# Mutating a nanobody against a response regulator

The target is a response regulator with a CheY-like receiver domain and a winged-helix DNA-binding domain.

Target sequence, possibly a single domain: MATILIIDDSPTDVRVFTTLLERAGHQVVAVSSAEEGIERVRTDMPNLVIMDVIMPGMNGFQATRTLTRDPKTQNVPIVMITTKSMETDRVWGLRQGARAFITKPVNEKELLACINELLPSEK

Starting nanobody, numbered sequentially rather than by an antibody scheme: QVQLVESGGGLVQPGGSLRLSCAASGFTGIVIADSWVRQAPGEGFEWVSSILSSGTIYDGDSAKGRFTTSRDDAKNTLYLQMSNLQPEDTGVYYCATLLRITPDLFITSWGQGTQVTVSS

The predicted pose of the binder on its target:
Amino acid sequence: MATILIIDDSPTDVRVFTTLLERAGHQVVAVSSAEEGIERVRTDMPNLVIMDVIMPGMNGFQATRTLTRDPKTQNVPIVMITTKSMETDRVWGLRQGARAFITKPVNEKELLACINELLPSEK
Amino acid sequence: QVQLVESGGGLVQPGGSLRLSCAASGFTGIVIADSWVRQAPGEGFEWVSSILSSGTIYDGDSAKGRFTTSRDDAKNTLYLQMSNLQPEDTGVYYCATLLRITPDLFITSWGQGTQVTVSS
Repeated sequence: MATILIIDDSPTDVRVFTTLLERAGHQVVAVSSAEEGIERVRTDMPNLVIMDVIMPGMNGFQATRTLTRDPKTQNVPIVMITTKSMETDRVWGLRQGARAFITKPVNEKELLACINELLPSEK
Repeated sequence: QVQLVESGGGLVQPGGSLRLSCAASGFTGIVIADSWVRQAPGEGFEWVSSILSSGTIYDGDSAKGRFTTSRDDAKNTLYLQMSNLQPEDTGVYYCATLLRITPDLFITSWGQGTQVTVSS
């Protein structure tokens, strides 16, 4: 399966996502800030990032842009998951380089299908 | 499955013009927005422009005044008219489409890119 990094400052959301993804056979690492998440992507090069938008300090849009502006990390797919539901938020996420946008609360089936679509080829 | 194919790239002299096309097929959702994105050698992605399904256009700073984005809905084709091209505009140009799959799930799809080279 794959290694998935969760960048989300909500312990409740992290627990929910981790449970769903580990049950599906993925390895999960979680961090609670955008700044830590950026460093972790650079170090570990996960197969996919789940990115919360609303966080103290650097927000998820800013973190996504930082990763996609860097040639070394630009190909790591980023799925934004947030309570934000406005069309302008989704377009803004696209312009930062996000590969998917999911509105909370997260449907398990949709999350897993999205992740499978975006994960690198398994060969 | 959505397929995006860019074309129209090539070698052009400084001050020249190019028209890029992005042909789309195989849609599995509703198009929300289309974007042009470029990548210069050794750099990350830079968003050039976006056009919403409403027709509203958002231009990036590098595109303002020189590039015009349009869409032909009948042909499912996105266009980028570039004028007064300079060496710093050299790079691979991609189209990217934001698709609504369900009310709560949105996915982007990317083309393979077309090379634009601006040099004497």

Every structure and binding outcome here is a computational prediction, and none has been measured.

## 1. F106Y

Binder Phe106, in CDR3, rests against target Arg90 and Phe101 and pairs backbones with the latter. Is the effect of F106Y on affinity positive, negative, or null?

Prediction: Null. The starting design remains the incumbent, our best so far.

Tyrosine keeps those contacts and hydrogen-bonds to target Glu87, which also gains a salt bridge with binder Arg100. The cost of stripping water from these polar groups may cancel the benefit.

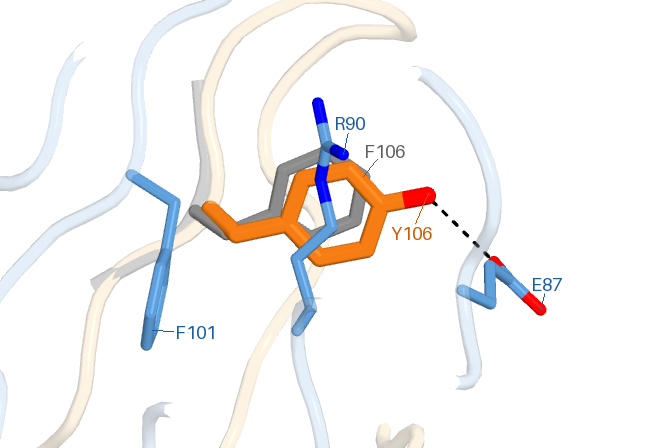
F106Y beside target Glu87, Arg90 and Phe101, with the old side chain gray, the new one orange and target residues blue. Throughout, dashed lines are the polar contacts of just the one model drawn; the text follows the consensus of the predictions, so the two can differ.

## 2. D104N and T108Q

In CDR3, Asp104 pairs backbones with target Thr103, while Thr108 touches target Leu94 and Arg99 and hydrogen-bonds to the Ala98 and Arg99 backbone. What is the binding outcome of D104N with T108Q?

Prediction: No meaningful shift, and the incumbent stays.

Asn104 adds a hydrogen bond to Thr103, while Gln108 loses the side-chain bond to Arg99. Both keep their backbone pairing, which may explain the tolerance.

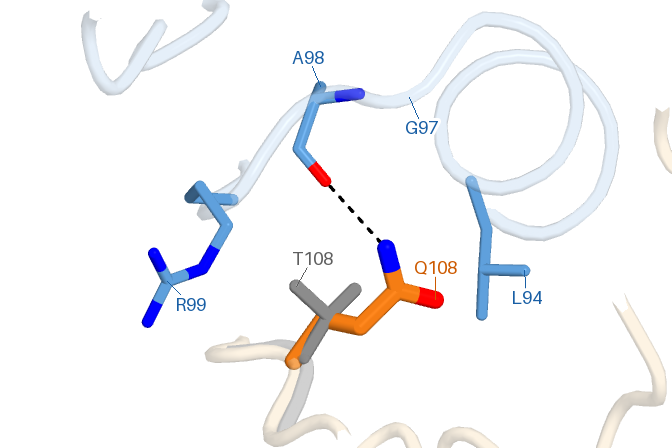
T108Q beside target Leu94, Gly97, Ala98 and Arg99.

## 3. D104G and I107W

Binder Asp104 lies against target Thr103, and nearby binder Ile107 only grazes target Arg99 and Ala100. How would D104G with I107W change engagement with the target?

Prediction: Engagement is essentially unchanged, so neither mutation is kept.

The Gly104 backbone hydrogen-bonds to target Glu110, and Trp107 covers target Ala100, Cys114 and Glu117. Binder Thr108 stops packing against Arg99, however, so gains and losses may balance.

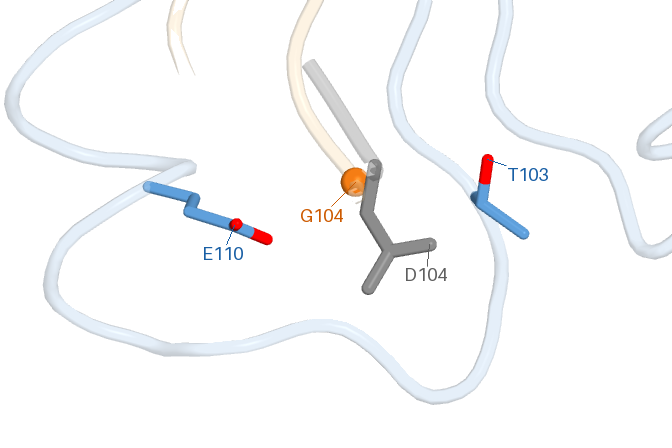
D104G beside target Thr103 and Glu110.

## 4. L52I, Y58T and L98I

In CDR2, Leu52 touches target Val91, and Tyr58 has no lasting partner. In CDR3, Leu98 sits on the target helix bearing Arg90, Val91 and Leu94. Do L52I, Y58T and L98I together weaken or strengthen the grip?

Prediction: They weaken it, and the incumbent stands.

Thr58 reaches target Arg95, but Ile52 nearly leaves Val91, Ile98 loses Arg90, and binder Thr108 loses Leu94. Isoleucine branches closer to the backbone than leucine and may fit this helix less well, though no mutation is tested alone.

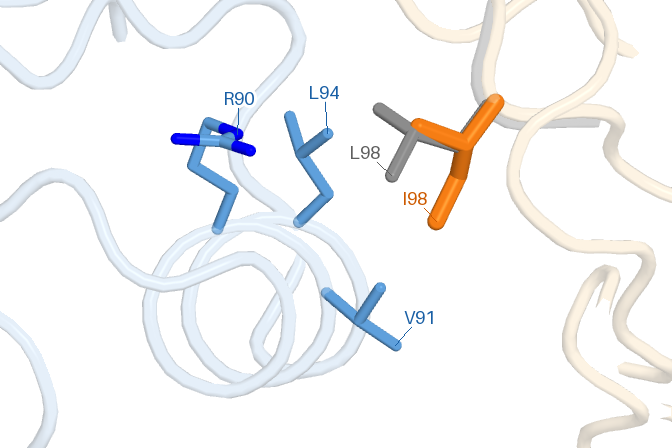
L98I beside target Arg90, Val91 and Leu94.

## 5. L98Y, L105F and I107S

Binder Leu98 meets that same helix, Leu105 nestles among target Ile102, Glu110 and Cys114, and binder Ile107 makes only glancing contact. Is the effect of L98Y, L105F and I107S positive, negative, or null?

Prediction: Strongly negative. The variant is discarded.

No reliable bound arrangement emerges, so there are no new contacts to read. Aromatic rings may be too bulky where the leucines sit.

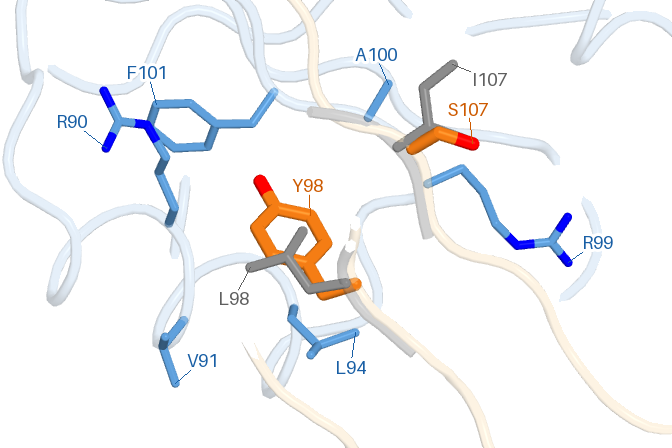
L98Y and I107S overlaid on the incumbent's pose, beside target Arg90, Val91, Leu94, Arg99, Ala100 and Phe101.

## 6. A33Y

Ala33, in CDR1, lightly brushes target Val91 and Leu94. What does A33Y do to binding?

Prediction: A large reduction, so alanine stays.

This mutation alone leaves the nanobody without a convincing placement on the target. A light contact need not mean spare room, and alanine probably occupies a gap too tight for tyrosine.

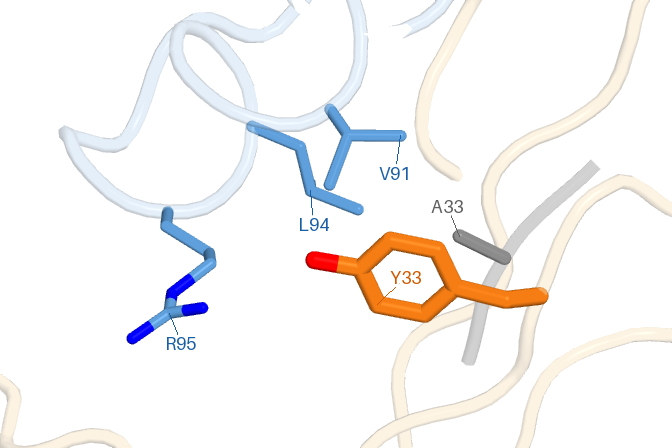
A33Y beside target Val91, Leu94 and Arg95.

## 7. S50T and F106I

Ser50, in CDR2, skims target Arg95, while binder Phe106 lies against target Arg90 and Phe101. How would S50T with F106I change engagement?

Prediction: Engagement weakens, and the incumbent holds.

Thr50 makes only faint contact, and Ile106 keeps the same partners, perhaps covering them less well than a flat ring. Binder Arg100 also comes close to target Arg90, where like charges may repel.

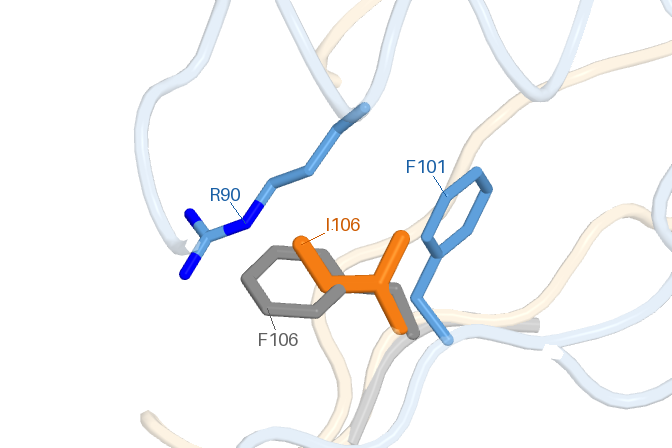
F106I beside target Arg90 and Phe101.

## 8. Y58L, L105G and T108I

Binder Tyr58 has no stable contact, whereas Leu105 touches target Ile102, Glu110 and Cys114, and binder Thr108 meets target Leu94, Ala98 and Arg99. Do Y58L, L105G and T108I loosen or tighten the grip?

Prediction: They loosen it greatly, and none is kept.

The complex cannot be modelled with confidence. Removing the Leu105 side chain is a plausible cause, since glycine gives up packing and adds flexibility, but the other mutations may contribute.

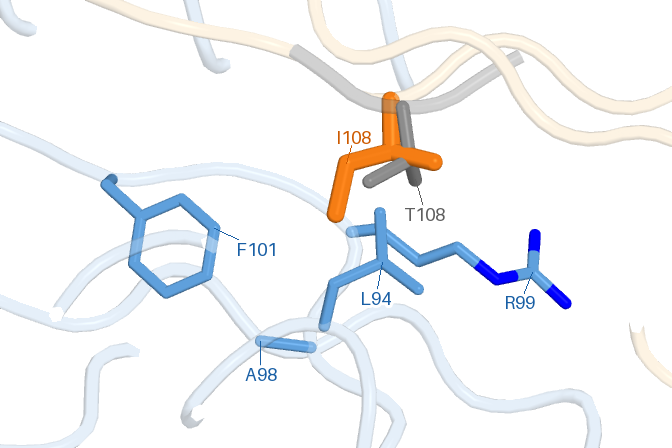
T108I beside target Leu94, Ala98, Arg99 and Phe101.

## 9. A96G, T102Y and D104T

In CDR3, Ala96 grazes target Leu94, Thr102 hydrogen-bonds to target Glu110, and Asp104 pairs with target Thr103. Is the effect of A96G, T102Y and D104T on affinity positive, negative, or null?

Prediction: Negative. The starting design is still the incumbent.

Tyr102 spreads over target Lys109, Glu110 and Ala113, and Thr104 bonds to Glu110. Yet Gly96 has no steady partner, binder Leu52 trades target Val91 for Glu87, and framework Phe45 loses its backbone bond to target Thr68. The local gains may come at the expense of overall seating.

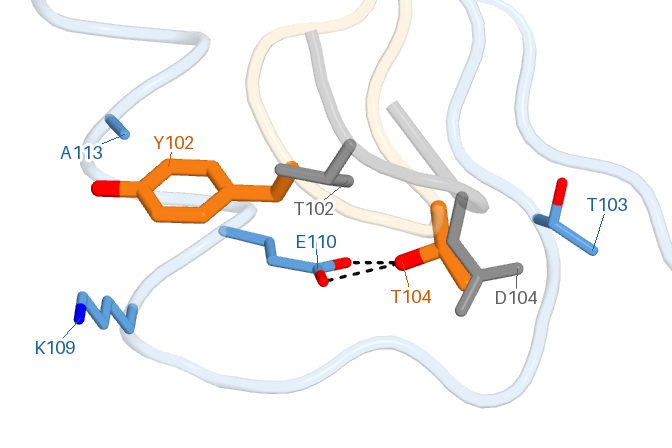
D104T and T102Y beside target Thr103, Lys109, Glu110 and Ala113.

## 10. T108V

Binder Thr108 leans on target Leu94 and Arg99, its hydroxyl bonding to the target backbone at Ala98 and Arg99. What is the binding outcome of T108V?

Prediction: An improvement. This variant becomes the incumbent.

Valine swaps the hydroxyl for a methyl, giving up those bonds while keeping the packing and the backbone pairing with Arg99. Binder Leu98 gains target Phe101, and binder Ile107 gains target Glu117. A compact nonpolar group probably suits the surface by Leu94 and is cheaper to bury.

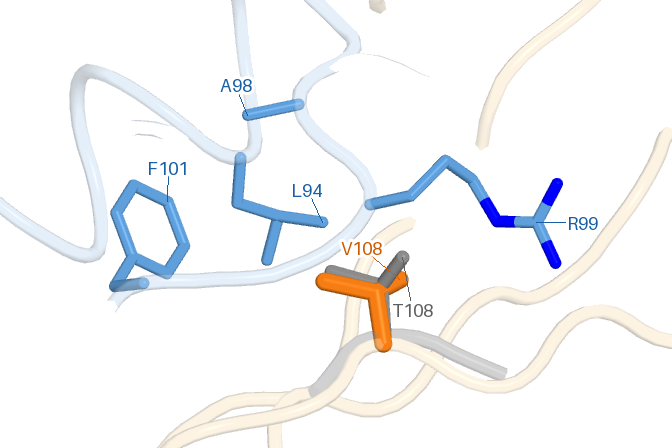
T108V beside target Leu94, Ala98, Arg99 and Phe101.

## 11. S50L, D59N and D104G

In CDR2, Ser50 scarcely reaches target Val91 and Arg95, and Asp59 has no regular partner. Binder Asp104, paired with target Thr103, now lies near the similarly charged target Glu110. How would S50L, D59N and D104G change engagement?

Prediction: They strengthen it, and all three join the incumbent.

Leu50 presses against Val91 and Arg95, the Gly104 backbone bonds to Glu110, and Asn59 stays out of steady contact. Better packing and less repulsion may outweigh lost contacts with target Arg90 and Ile102. Credit remains shared, especially as D104G also appears in the neutral variant 3.

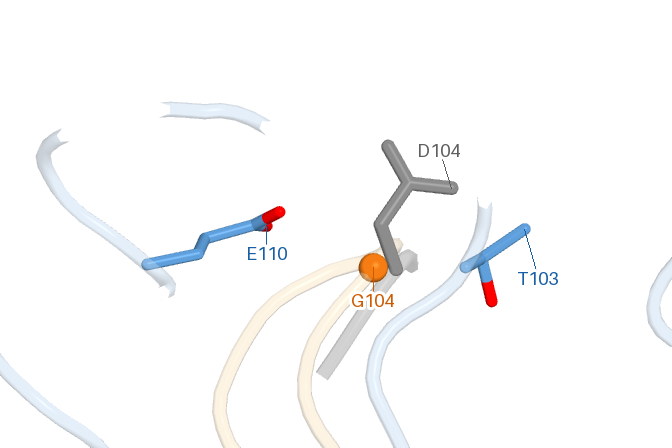
D104G beside target Thr103 and Glu110.

## 12. Y58E and F106W

Binder Tyr58 still lacks a partner, and Phe106 still meets target Arg90 and Phe101. Does Y58E with F106W weaken or strengthen the grip?

Prediction: The pair strengthens it, and both are carried forward.

Glu58 forms a salt bridge with target Arg95, while Trp106 keeps the old contacts and extends to target Glu87. Binder Leu98 regains Arg90, although some contact with target Glu110 is lost. Charge pairing, the broader ring or both could be responsible.

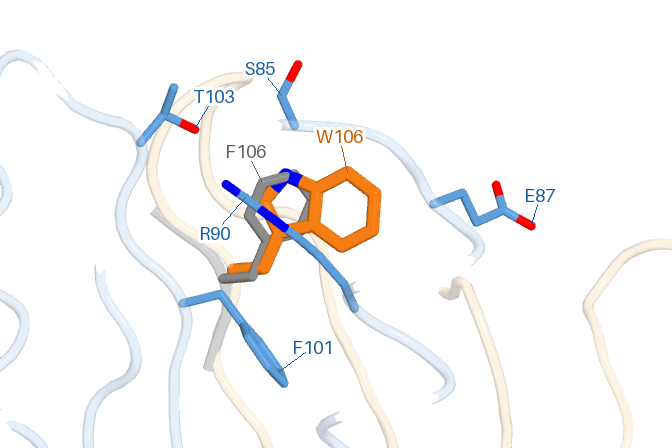
F106W beside target Ser85, Glu87, Arg90, Phe101 and Thr103.

## 13. L50M

Binder Leu50 fits against target Val91 and Arg95. Is the effect of L50M on affinity positive, negative, or null?

Prediction: Negative, so leucine stays.

Met50 keeps both partners and reaches target Leu94, but binder Leu98 loses that same residue. The longer, more flexible chain may be competing with its neighbor for space.

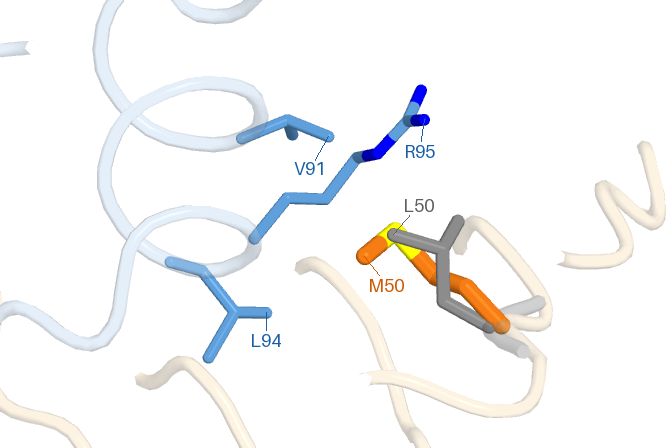
L50M beside target Val91, Leu94 and Arg95.

## 14. I32G, S35N and L50D

In CDR1, Ile32 contacts target Glu87 and Ser35 brushes target Leu94, while binder Leu50 covers target Val91 and Arg95. What is the binding outcome of I32G, S35N and L50D?

Prediction: A large reduction, leaving the incumbent in place.

Asp50 forms a salt bridge with Arg95, Asn35 meets Leu94, and binder Ser53 bonds to Glu87. However, position 50 gives up Val91, and neither Gly32 nor binder Trp106 packs against Glu87. The new polar bonds apparently cannot repay the lost packing.

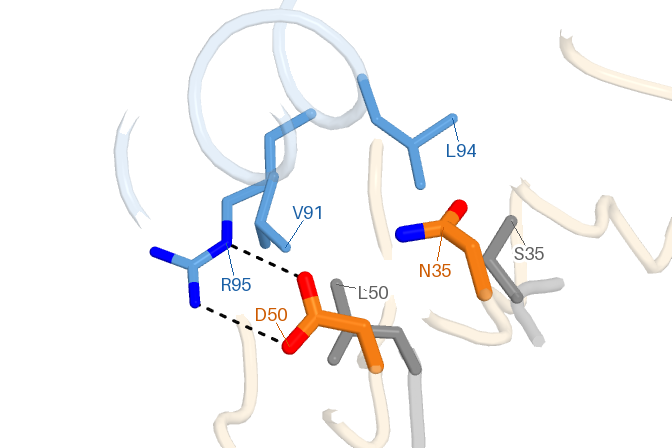
L50D and S35N beside target Val91, Leu94 and Arg95.

## 15. N59D and L105I

In the incumbent, Asn59 has no persistent contact, and Leu105 touches target Ile102, Glu110 and Cys114. How would N59D with L105I change engagement?

Prediction: Engagement weakens sharply, and neither is adopted.

Ile105 loses Cys114, binder Leu98 loses target Leu94, and binder Ile107 loses target Glu117. Altered branching may unsettle CDR3. Asp59 still has no partner but puts a negative charge next to binder Glu58, so the cause is not isolated.

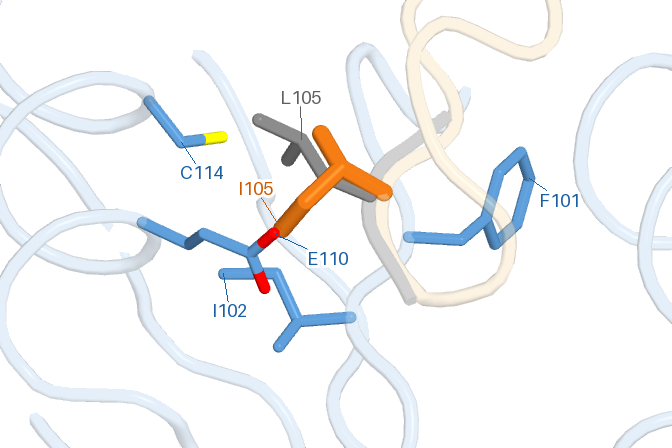
L105I beside target Phe101, Ile102, Glu110 and Cys114.

## What this target wants

The best design is variant 12, carrying S50L, Y58E, D59N, D104G, F106W and T108V. Its interface is confidently modelled, and it is predicted to bind far better than the start.

Final sequence: QVQLVESGGGLVQPGGSLRLSCAASGFTGIVIADSWVRQAPGEGFEWVSLILSSGTIENGDSAKGRFTTSRDDAKNTLYLQMSNLQPEDTGVYYCATLLRITPGLWIVSWGQGTQVTVSS

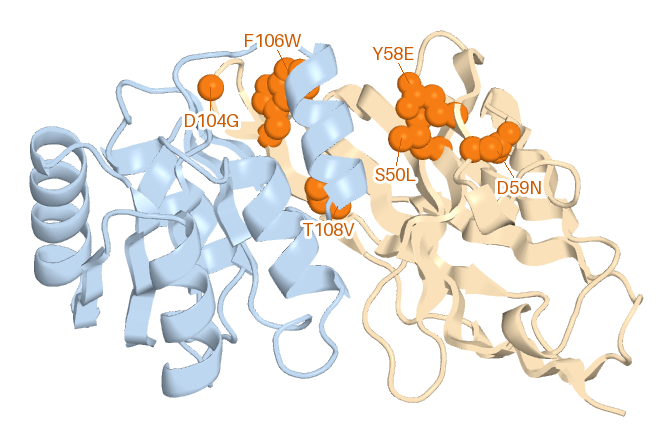
The final complex, with the target pale blue, the binder pale orange and side chains that differ from the start as orange spheres.

The predictions favor a CDR3 whose backbone at positions 104, 106 and 108 pairs with target Thr103, Phe101 and Arg99. Along it they favor a broad aromatic at 106, compact nonpolar valine at 108, and leucine at 105 reaching target Cys114. Glycine is accommodated at 104, near target Glu110.

Against the target helix from Glu87 to Arg95, the favored binder keeps Ile32, a small Ala33 and leucines at 50, 52 and 98, with Glu58 answering the charge of Arg95. Framework Gln39, Phe45, Trp47 and Trp110 add support, though none is varied here.

The predictions disfavor tyrosine at 33 and methionine at 50, each tested alone. With less certainty about individual causes, they also disfavor replacing the leucines at 52, 98 and 105, removing the ring at 106, or trading nonpolar packing on the helix for extra polar bonds.